Designing a minibinder against a phasin family protein

How can a small protein grip a helical surface where greasy side chains lie among charges of both signs? It has to cover the nonpolar groups without stranding the charged ones away from water or a partner. That is the problem posed by this target, a phasin family protein from the Telluria group, or possibly one domain of it.

The target sequence is: MTTNPLQLDIEALADSLSASADALHTRLMRDIRQKPPAIAQTVAQALFENEVALRQRANSLYLEAAVLAASGLGGTQQQLLDVTARAQEKIRKIQHTKDLIQLTGELLSLAAAIATGKPDKLAKPFETIKHHLQAMDAPPA

The starting binder, 65 residues long, is: MDKEEKEAREIAIEFVKEGLIDEAEDYLKKFYLRKNPNASPKEKRVLKQKYKDQLLQILLFLENN

The two are predicted to dock like this:
């Protein structure tokens, strides 16, 4: 009956990943429909594939949240929520499409690691996306 | 894809051809919600994927052709 607090955190992560997919969706619609398009076709296709996969992963995490909570995937939820929220903001604003492809791919890797239910799988994907976000925040000299 | 979905896609394609991208998405959203009036919150997440992915697929298809 009572929802596990870790289940609520996993559902919030799924919502955050879905919001990142929504931000990417809005940006893709905007960039594709410009004349000439603001995005190369091969890049648009790669980002579309990442958006589809990201939303699929978010939906799967939401559906599996109770199972993942029972597996004991805990202790990092706030850090994961913070990282995914920062990624969502960057998706709206990144100028360089290489960073956008890399960031959305890093989010997918993080989501896949969360889905394993194994905390030891989180460290590498988490550090990868955190360092990339920090690099994008640093002003160029 | 069933007959109703195929017809809905064709209508959405016409919206996109006219540059009415937001209207195409809204039309697809309403189509899927209308077909699933008792959808749970979990089912609505799956429906959201269907109409958002279909819209982007249409956009990419039309840019190729």
């Amino acid at each position: 009956m009572t929802t596990n607090p870790l289940q609520l955190d996993i559902e919030a992560l799924a919502d955050s990943l879905s919001a990142s997919a929504d931000a990417l969706h809005t940006r893709l619609m905007r960039d594709i429909r410009q004349k000439p398009p603001a995005i190369a076709q091969t890049v648009a296709q790669a980002l579309f594939e990442n958006e589809v996969a990201l939303r699929q992963r978010a939906n799967s995490l939401y559906l599996e949240a109770a199972v993942l909570a029972a597996s004991g995937l805990g202790g990092t939820q706030q850090q994961l929520l913070d990282v995914t929220a920062r990624a969502q903001e960057k998706i709206r604003k990144i100028q360089h499409t290489k960073d956008l492809i890399q960031l959305t791919g890093e989010l997918l890797s993080l989501a896949a690691a969360i889905a394993t239910g194994k905390p030891d799988k989180l460290a590498k994907p988490f550090e990868t996306i955190k360092h990339h976000l920090q690099a994008m925040d640093a002003p160029p000299a | 894809m069933d007959k109703e979905e195929k017809e809905a896609r064709e209508i959405a394609i016409e919206f996109v051809k006219e540059g009415l991208i937001d209207e195409a998405e809204d039309y697809l959203k309403k189509f899927y919600l209308r077909k699933n009036p008792n959808a749970s919150p979990k089912e609505k997440r799956v429906l959201k994927q269907k109409y958002k992915d279909q819209l982007l697929q249409i956009l990419l298809f039309l840019e190729n052709n």

Every structure and binding outcome here is computed, and none has been checked by experiment. Each trial mutates the reference, meaning the best binder so far, and is judged against it.

1. Assume arginine 45 to isoleucine and lysine 52 to tryptophan are introduced. Is binding predicted to drop? Yes, sharply, so the starting binder remains the reference. In its third helix, Arg45 forms a salt bridge with target Asp15 and packs against target Tyr62, while Lys52 lies against target His25 and Arg55. The variant cannot be placed reliably on the target. A lost charge pair or a crowding indole ring could be responsible, but the two mutations are not separated.

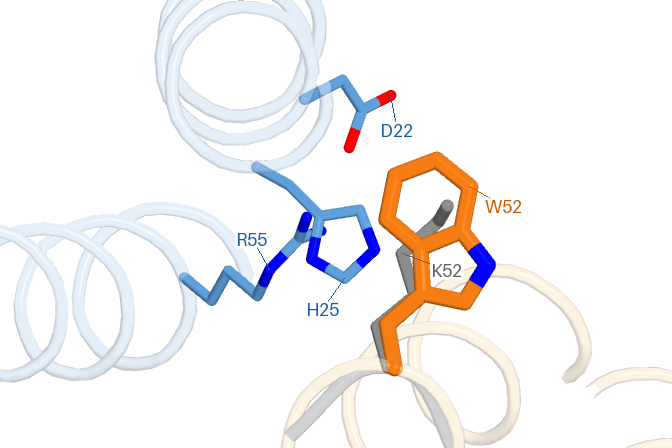
Lysine 52 to tryptophan, with the old side chain in gray, the new one in orange, and target Asp22, His25 and Arg55 in blue. Each close-up shows one of several predicted models, with close polar atoms joined by dashes; a bond that most other predictions lack is treated as absent in the text.

2. Does leucine 59 to isoleucine make the association less stable? Yes, it is predicted to become less stable, and the reference stands. Binder Leu59 rests on target Met29, whereas the variant has no trustworthy bound arrangement. Branching closer to the backbone may suit this helical position less well.

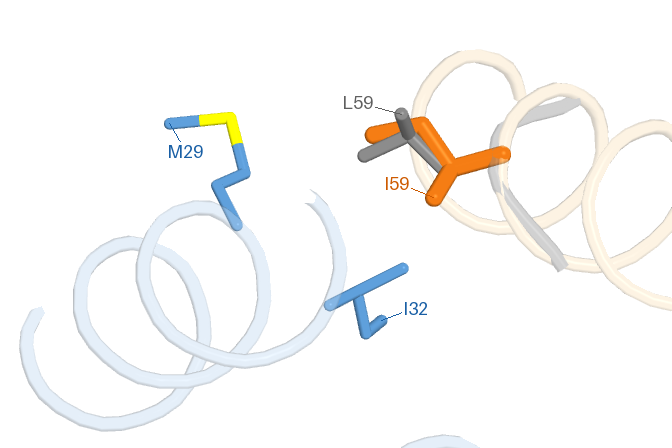
Leucine 59 to isoleucine, overlaid on the earlier pose, with target Met29 and Ile32.

3. Is aspartate 22 to glutamate with glutamate 63 to lysine an upgrade or a downgrade? A large predicted upgrade, and the new reference. In the binder's second helix, Asp22 has no steady partner, but the longer Glu22 makes a salt bridge with target Arg33. Binder Glu63 lies against target Ile32, while Lys63 only grazes target Ile32, Gln34 and Gln41. Both the new charge pair and the removal of an acid from a greasy surface plausibly help.

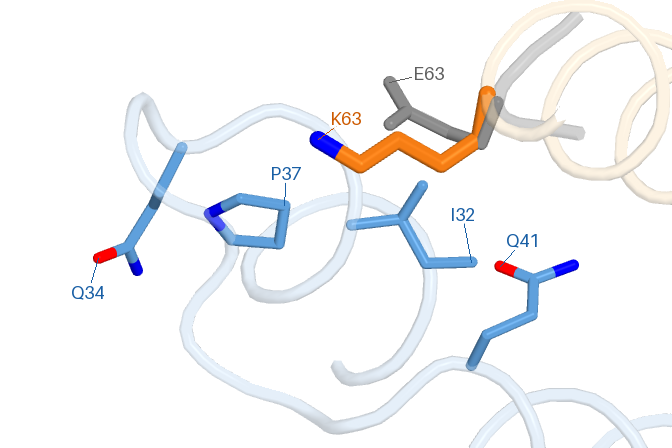
Glutamate 63 to lysine, with target Ile32, Gln34, Pro37 and Gln41.

4. Do leucine 60 to isoleucine and lysine 63 to methionine impair binding? No, predicted binding improves, and both are carried forward. Ile60 keeps leucine's contacts with target Ile32, Ala44 and Phe48 and adds Gln45. Met63 settles against target Ile32, Pro37, Ile39 and Gln41, and both new residues make backbone hydrogen bonds with that glutamine. Fuller packing probably helps, although the pose also shifts and contacts change elsewhere.

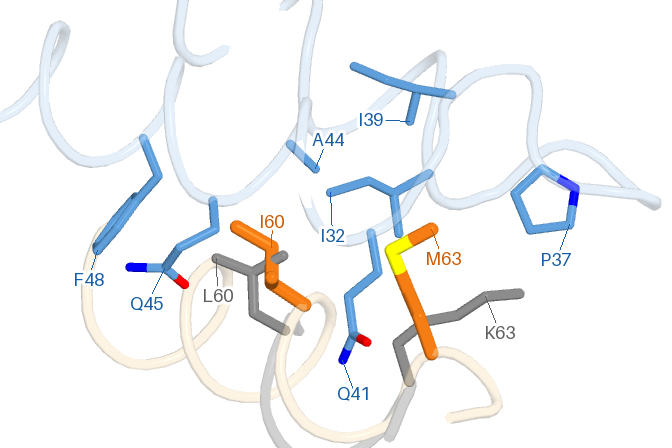
Leucine 60 to isoleucine and lysine 63 to methionine, with target Ile32, Pro37, Gln41 and Phe48.

5. If we swap leucine 20 to lysine and aspartate 53 to valine, does the binder hold on any differently? Yes, it is predicted to hold on better, and this becomes the reference. Binder position 20, in a loop, has no lasting contact either way. Asp53 hydrogen bonds to target His25 but sits near the like charge of target Glu51, whereas Val53 packs against target Phe48 and Val52. Trading repulsion for nonpolar contact is the likelier explanation, though it is not tested alone.

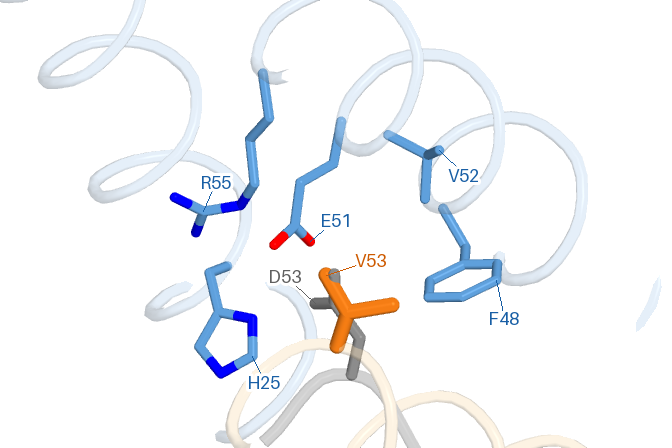
Aspartate 53 to valine, with target His25, Phe48, Glu51 and Val52.

6. Assume glutamate 22 to aspartate and isoleucine 60 to tryptophan are introduced. Is binding predicted to drop? No, it stays about level, and neither is kept. Here binder Asp22 still reaches target Arg33. Trp60 leaves isoleucine's site on target Ile32, Ala44 and Phe48 for Gln45. The pose shifts, and a new salt bridge from binder Lys42 to target Glu11 may offset the loss.

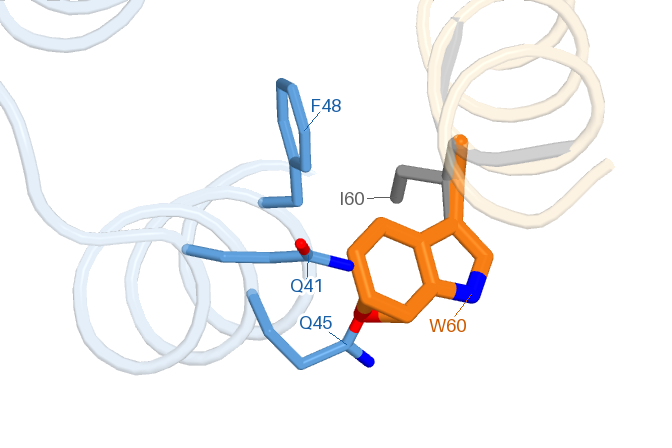
Isoleucine 60 to tryptophan, with the old binder overlaid on the new pose beside target Gln41, Gln45 and Phe48.

7. Does glutamine 57 to glutamate make the association less stable? No, computed stability is about the same, so the reference stays. These similarly shaped side chains both lean on target Phe48, and the added charge finds no partner.

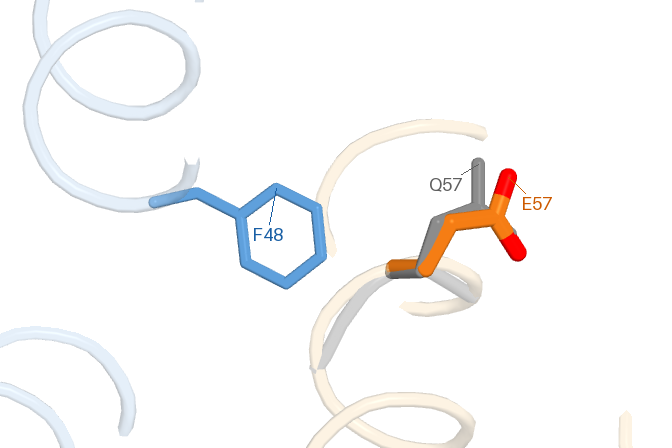
Glutamine 57 to glutamate, with target Phe48.

8. Is glutamine 57 to tryptophan an upgrade or a downgrade? Neither; it is predicted to be a sideways move and is not kept. The large ring touches only target Phe48, as glutamine does, suggesting that extra bulk has little to gain here.

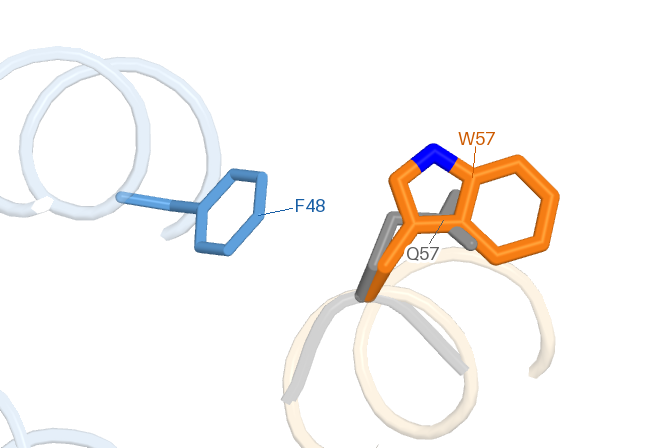
Glutamine 57 to tryptophan, with target Phe48.

9. Do leucine 56 to phenylalanine and glutamine 57 to leucine impair binding? Yes, predicted binding suffers, and both are dropped. Leu56 fits against target His25, Leu28 and Phe48. Phe56 keeps the last of these but moves onto target Met29, Ile32, Ala44 and Gln45, while Leu57 loses steady contact. Binder Ile60 also comes off target Ile32, so the ring may displace its neighbours.

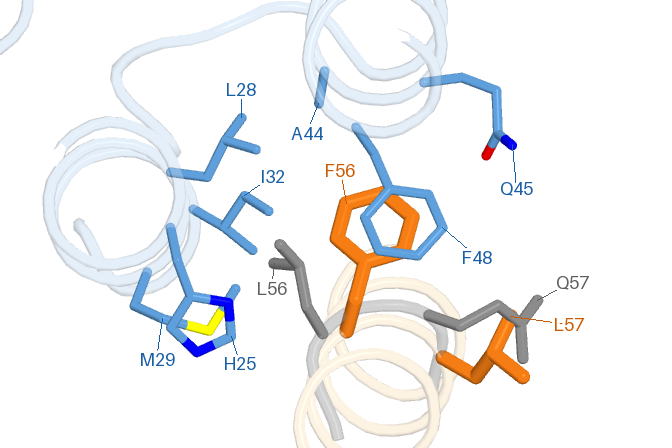
Leucine 56 to phenylalanine and glutamine 57 to leucine, with target His25, Leu28, Met29, Ile32 and Phe48.

10. If we swap glutamate 22 to aspartate and leucine 56 to isoleucine, does the binder hold on any differently? Yes, its modelled grip weakens, and the reference stands. Binder Asp22 preserves the bridge to target Arg33, and Ile56 keeps leucine's partners while adding target Met29. The contacts do not explain the decline.

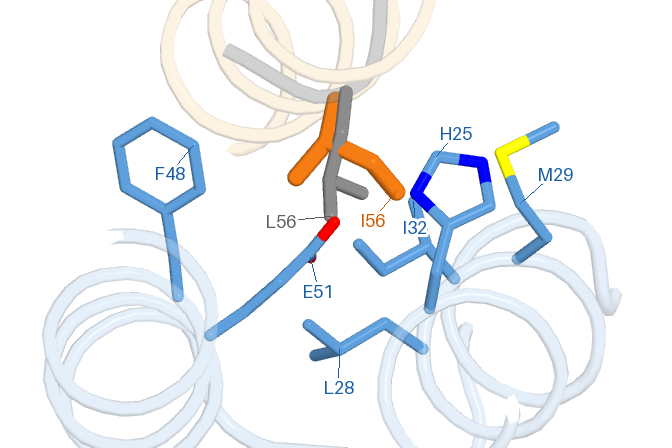
Leucine 56 to isoleucine, with target His25, Leu28, Met29 and Phe48.

11. Assume glutamine 49 to aspartate and leucine 59 to alanine are introduced. Is binding predicted to drop? No, it stays roughly level, leaving the reference unchanged. Asp49 retains the hydrogen bond to target Asn59 and gains a salt bridge with target Arg55, while Ala59 still touches target Met29. Binder Glu22 loses its bridge to target Arg33, perhaps cancelling the gain.

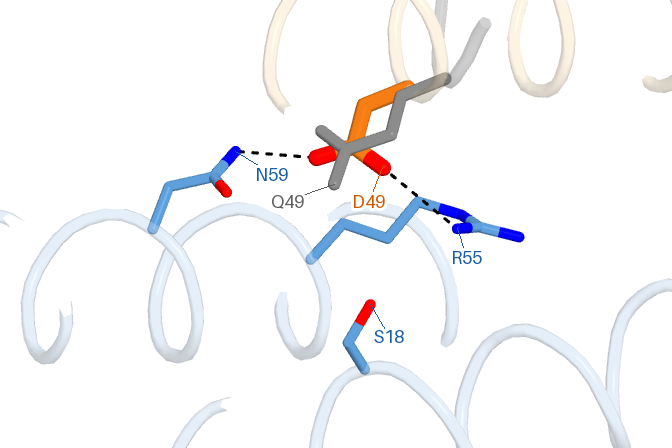
Glutamine 49 to aspartate, with target Ser18, Arg55 and Asn59.

12. Do arginine 45 to lysine and lysine 52 to arginine make the association less stable? No, predicted stability hardly changes, and neither is adopted. Lys45 gives up arginine's hydrogen bond to target Tyr62. Arg52 stays against target His25 but approaches the like charge of target Arg55. Both mutations preserve charge, which may keep the cost low.

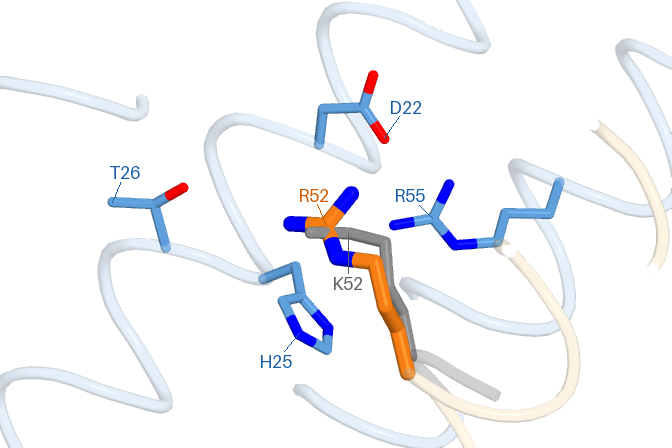
Lysine 52 to arginine, with target Asp22, His25, Thr26 and Arg55.

13. Is glutamine 49 to serine with valine 53 to methionine an upgrade or a downgrade? A predicted downgrade, so the reference stays. Ser49 keeps glutamine's contacts with target Arg55 and Asn59. Met53 extends beyond target Phe48 and Val52 to Glu51 and Arg55. It may crowd those charged groups, or serine may fill its own space too poorly.

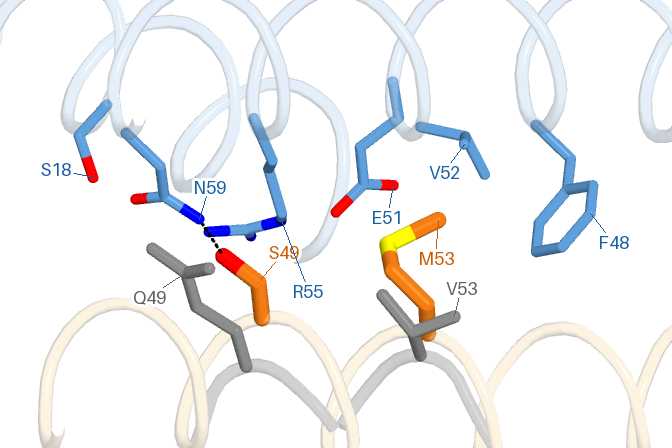
Valine 53 to methionine and glutamine 49 to serine, with target Phe48, Glu51, Val52, Arg55 and Asn59.

14. Do arginine 45 to glutamine and asparagine 64 to threonine impair binding? No, predicted binding is left intact, though neither is kept. The mutations remove hydrogen bonds to target Tyr62 and Gln41, respectively. Thr64 still rests on target Gln41, and binder Lys42 takes over the bond to the tyrosine, which may compensate.

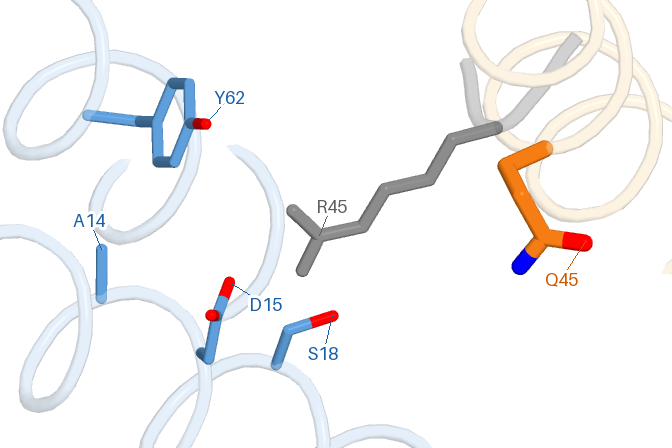
Arginine 45 to glutamine, with target Ala14, Asp15, Ser18 and Tyr62.

15. If we swap glutamine 49 to glutamate and asparagine 64 to glycine, does the binder hold on any differently? Not really; the predicted hold is much as before, and the reference stands. Binder Glu49 adds a salt bridge with target Arg55 and a hydrogen bond to target Ser18, while Gly64 almost lets go of target Gln41. The effects may cancel, or both may be small.

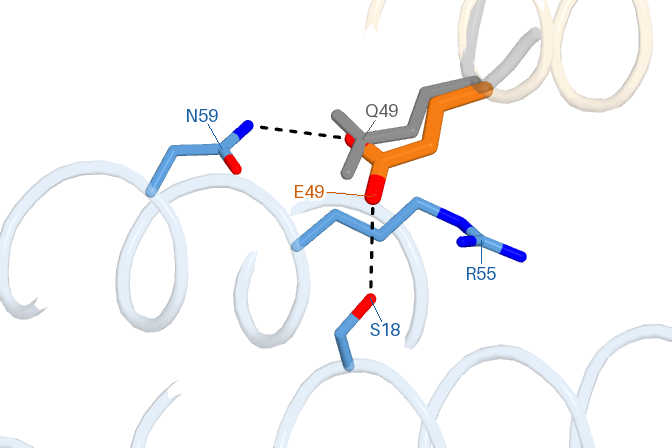
Glutamine 49 to glutamate, with target Ser18, Arg55 and Asn59.

16. Assume arginine 45 to leucine and phenylalanine 61 to tyrosine are introduced. Is binding predicted to drop? No, it stays about level, and neither is carried forward. Leu45 loses the hydrogen bond to target Tyr62, and either ring at binder position 61 merely brushes target Gln41. Arg45 appears dispensable in this reference.

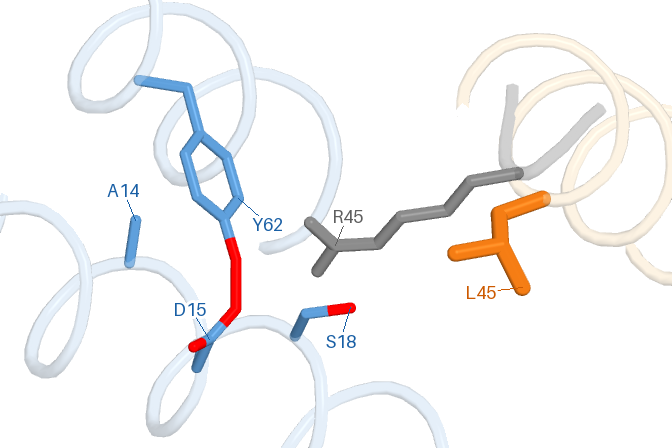
Arginine 45 to leucine, with target Ala14, Asp15, Ser18 and Tyr62.

17. Does methionine 63 to isoleucine make the association less stable? No, it is predicted to become more stable, giving a new reference. Met63 contacts target Ile32, Pro37, Ile39 and Gln41, whereas Ile63 lies against target Gln41, Gln45 and Phe48. As the pose shifts, binder Ile21 meets target Ile32 and binder Glu25 hydrogen bonds to target His25. This single mutation earns the credit, probably by reseating both contacting helices.

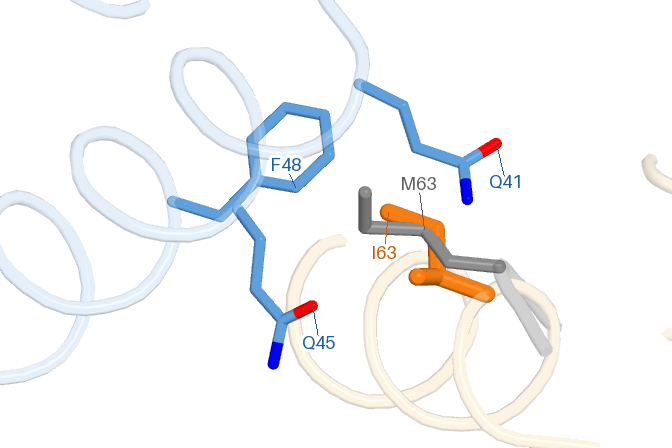
Methionine 63 to isoleucine, with the old binder overlaid on the new pose beside target Gln41, Gln45 and Phe48.

18. Is glutamine 49 to methionine with isoleucine 60 to threonine an upgrade or a downgrade? A predicted downgrade, and both are dropped. Met49 cannot replace glutamine's hydrogen bonds to target Ser18 and Arg55. Ile60 covers target Phe48 and Glu49, but the smaller, polar Thr60 touches only target Gln45. Binder Val46 also loses target Asn59 and Tyr62. Either mutation could account for the decline.

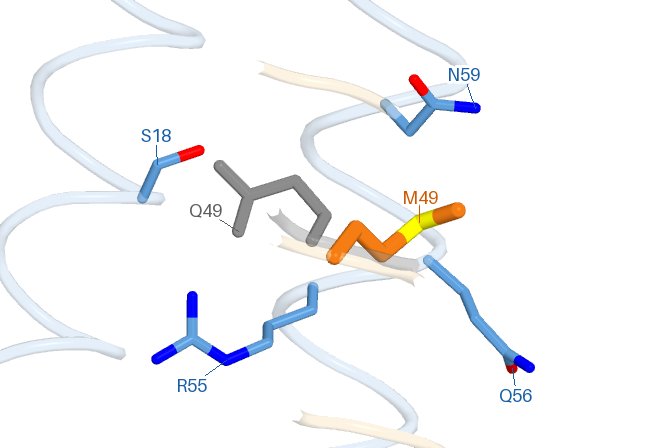
Glutamine 49 to methionine, with target Ser18, Arg55, Gln56 and Asn59.

The best design overall comes from trial 17 and carries Lys20, Glu22, Val53, Ile60 and Ile63. Its interface is modelled with confidence, and its predicted binding is far better than the starting binder's.

Its sequence is: MDKEEKEAREIAIEFVKEGKIEEAEDYLKKFYLRKNPNASPKEKRVLKQKYKVQLLQILIFLINN

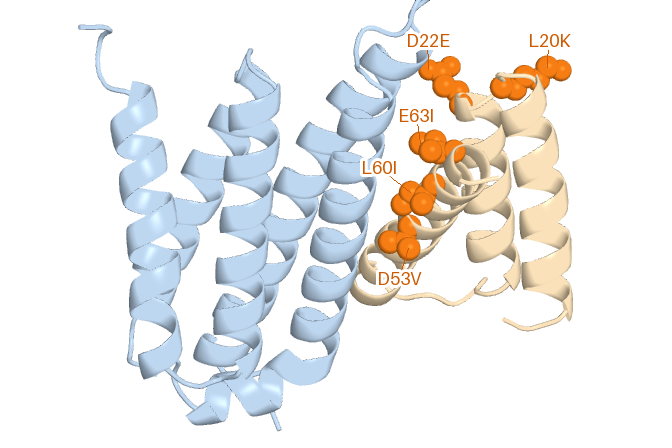
The whole final complex, with the target in pale blue, the binder in pale orange and the side chains that differ from the start as orange spheres.

What does this target want from a binder? The predictions favor an aliphatic stripe along the third helix, where Val53, Leu56, Leu59, Ile60 and Ile63 cover the surface around target Ile32, Phe48 and Val52. Single mutations support isoleucine over methionine at 63 and, in the starting binder, leucine over isoleucine at 59. The other preferences rest on paired mutations and are less certain.

Around that stripe, the predictions favor complementary polar groups: an acid at binder position 22 for target Arg33, Glu25 for target His25, and glutamine or an acid at 49 for target Arg55. Binder Lys42, Arg45 and Lys48 pair with target Glu11, Asp15 and Asp22, although position 45, like 57, 61 and 64, tolerates change in an improved binder. The predictions argue against an acid or a long side chain at binder position 53, phenylalanine or isoleucine at 56, and a charge at 63, as well as the combinations of Ile45 with Trp52 and Met49 with Thr60.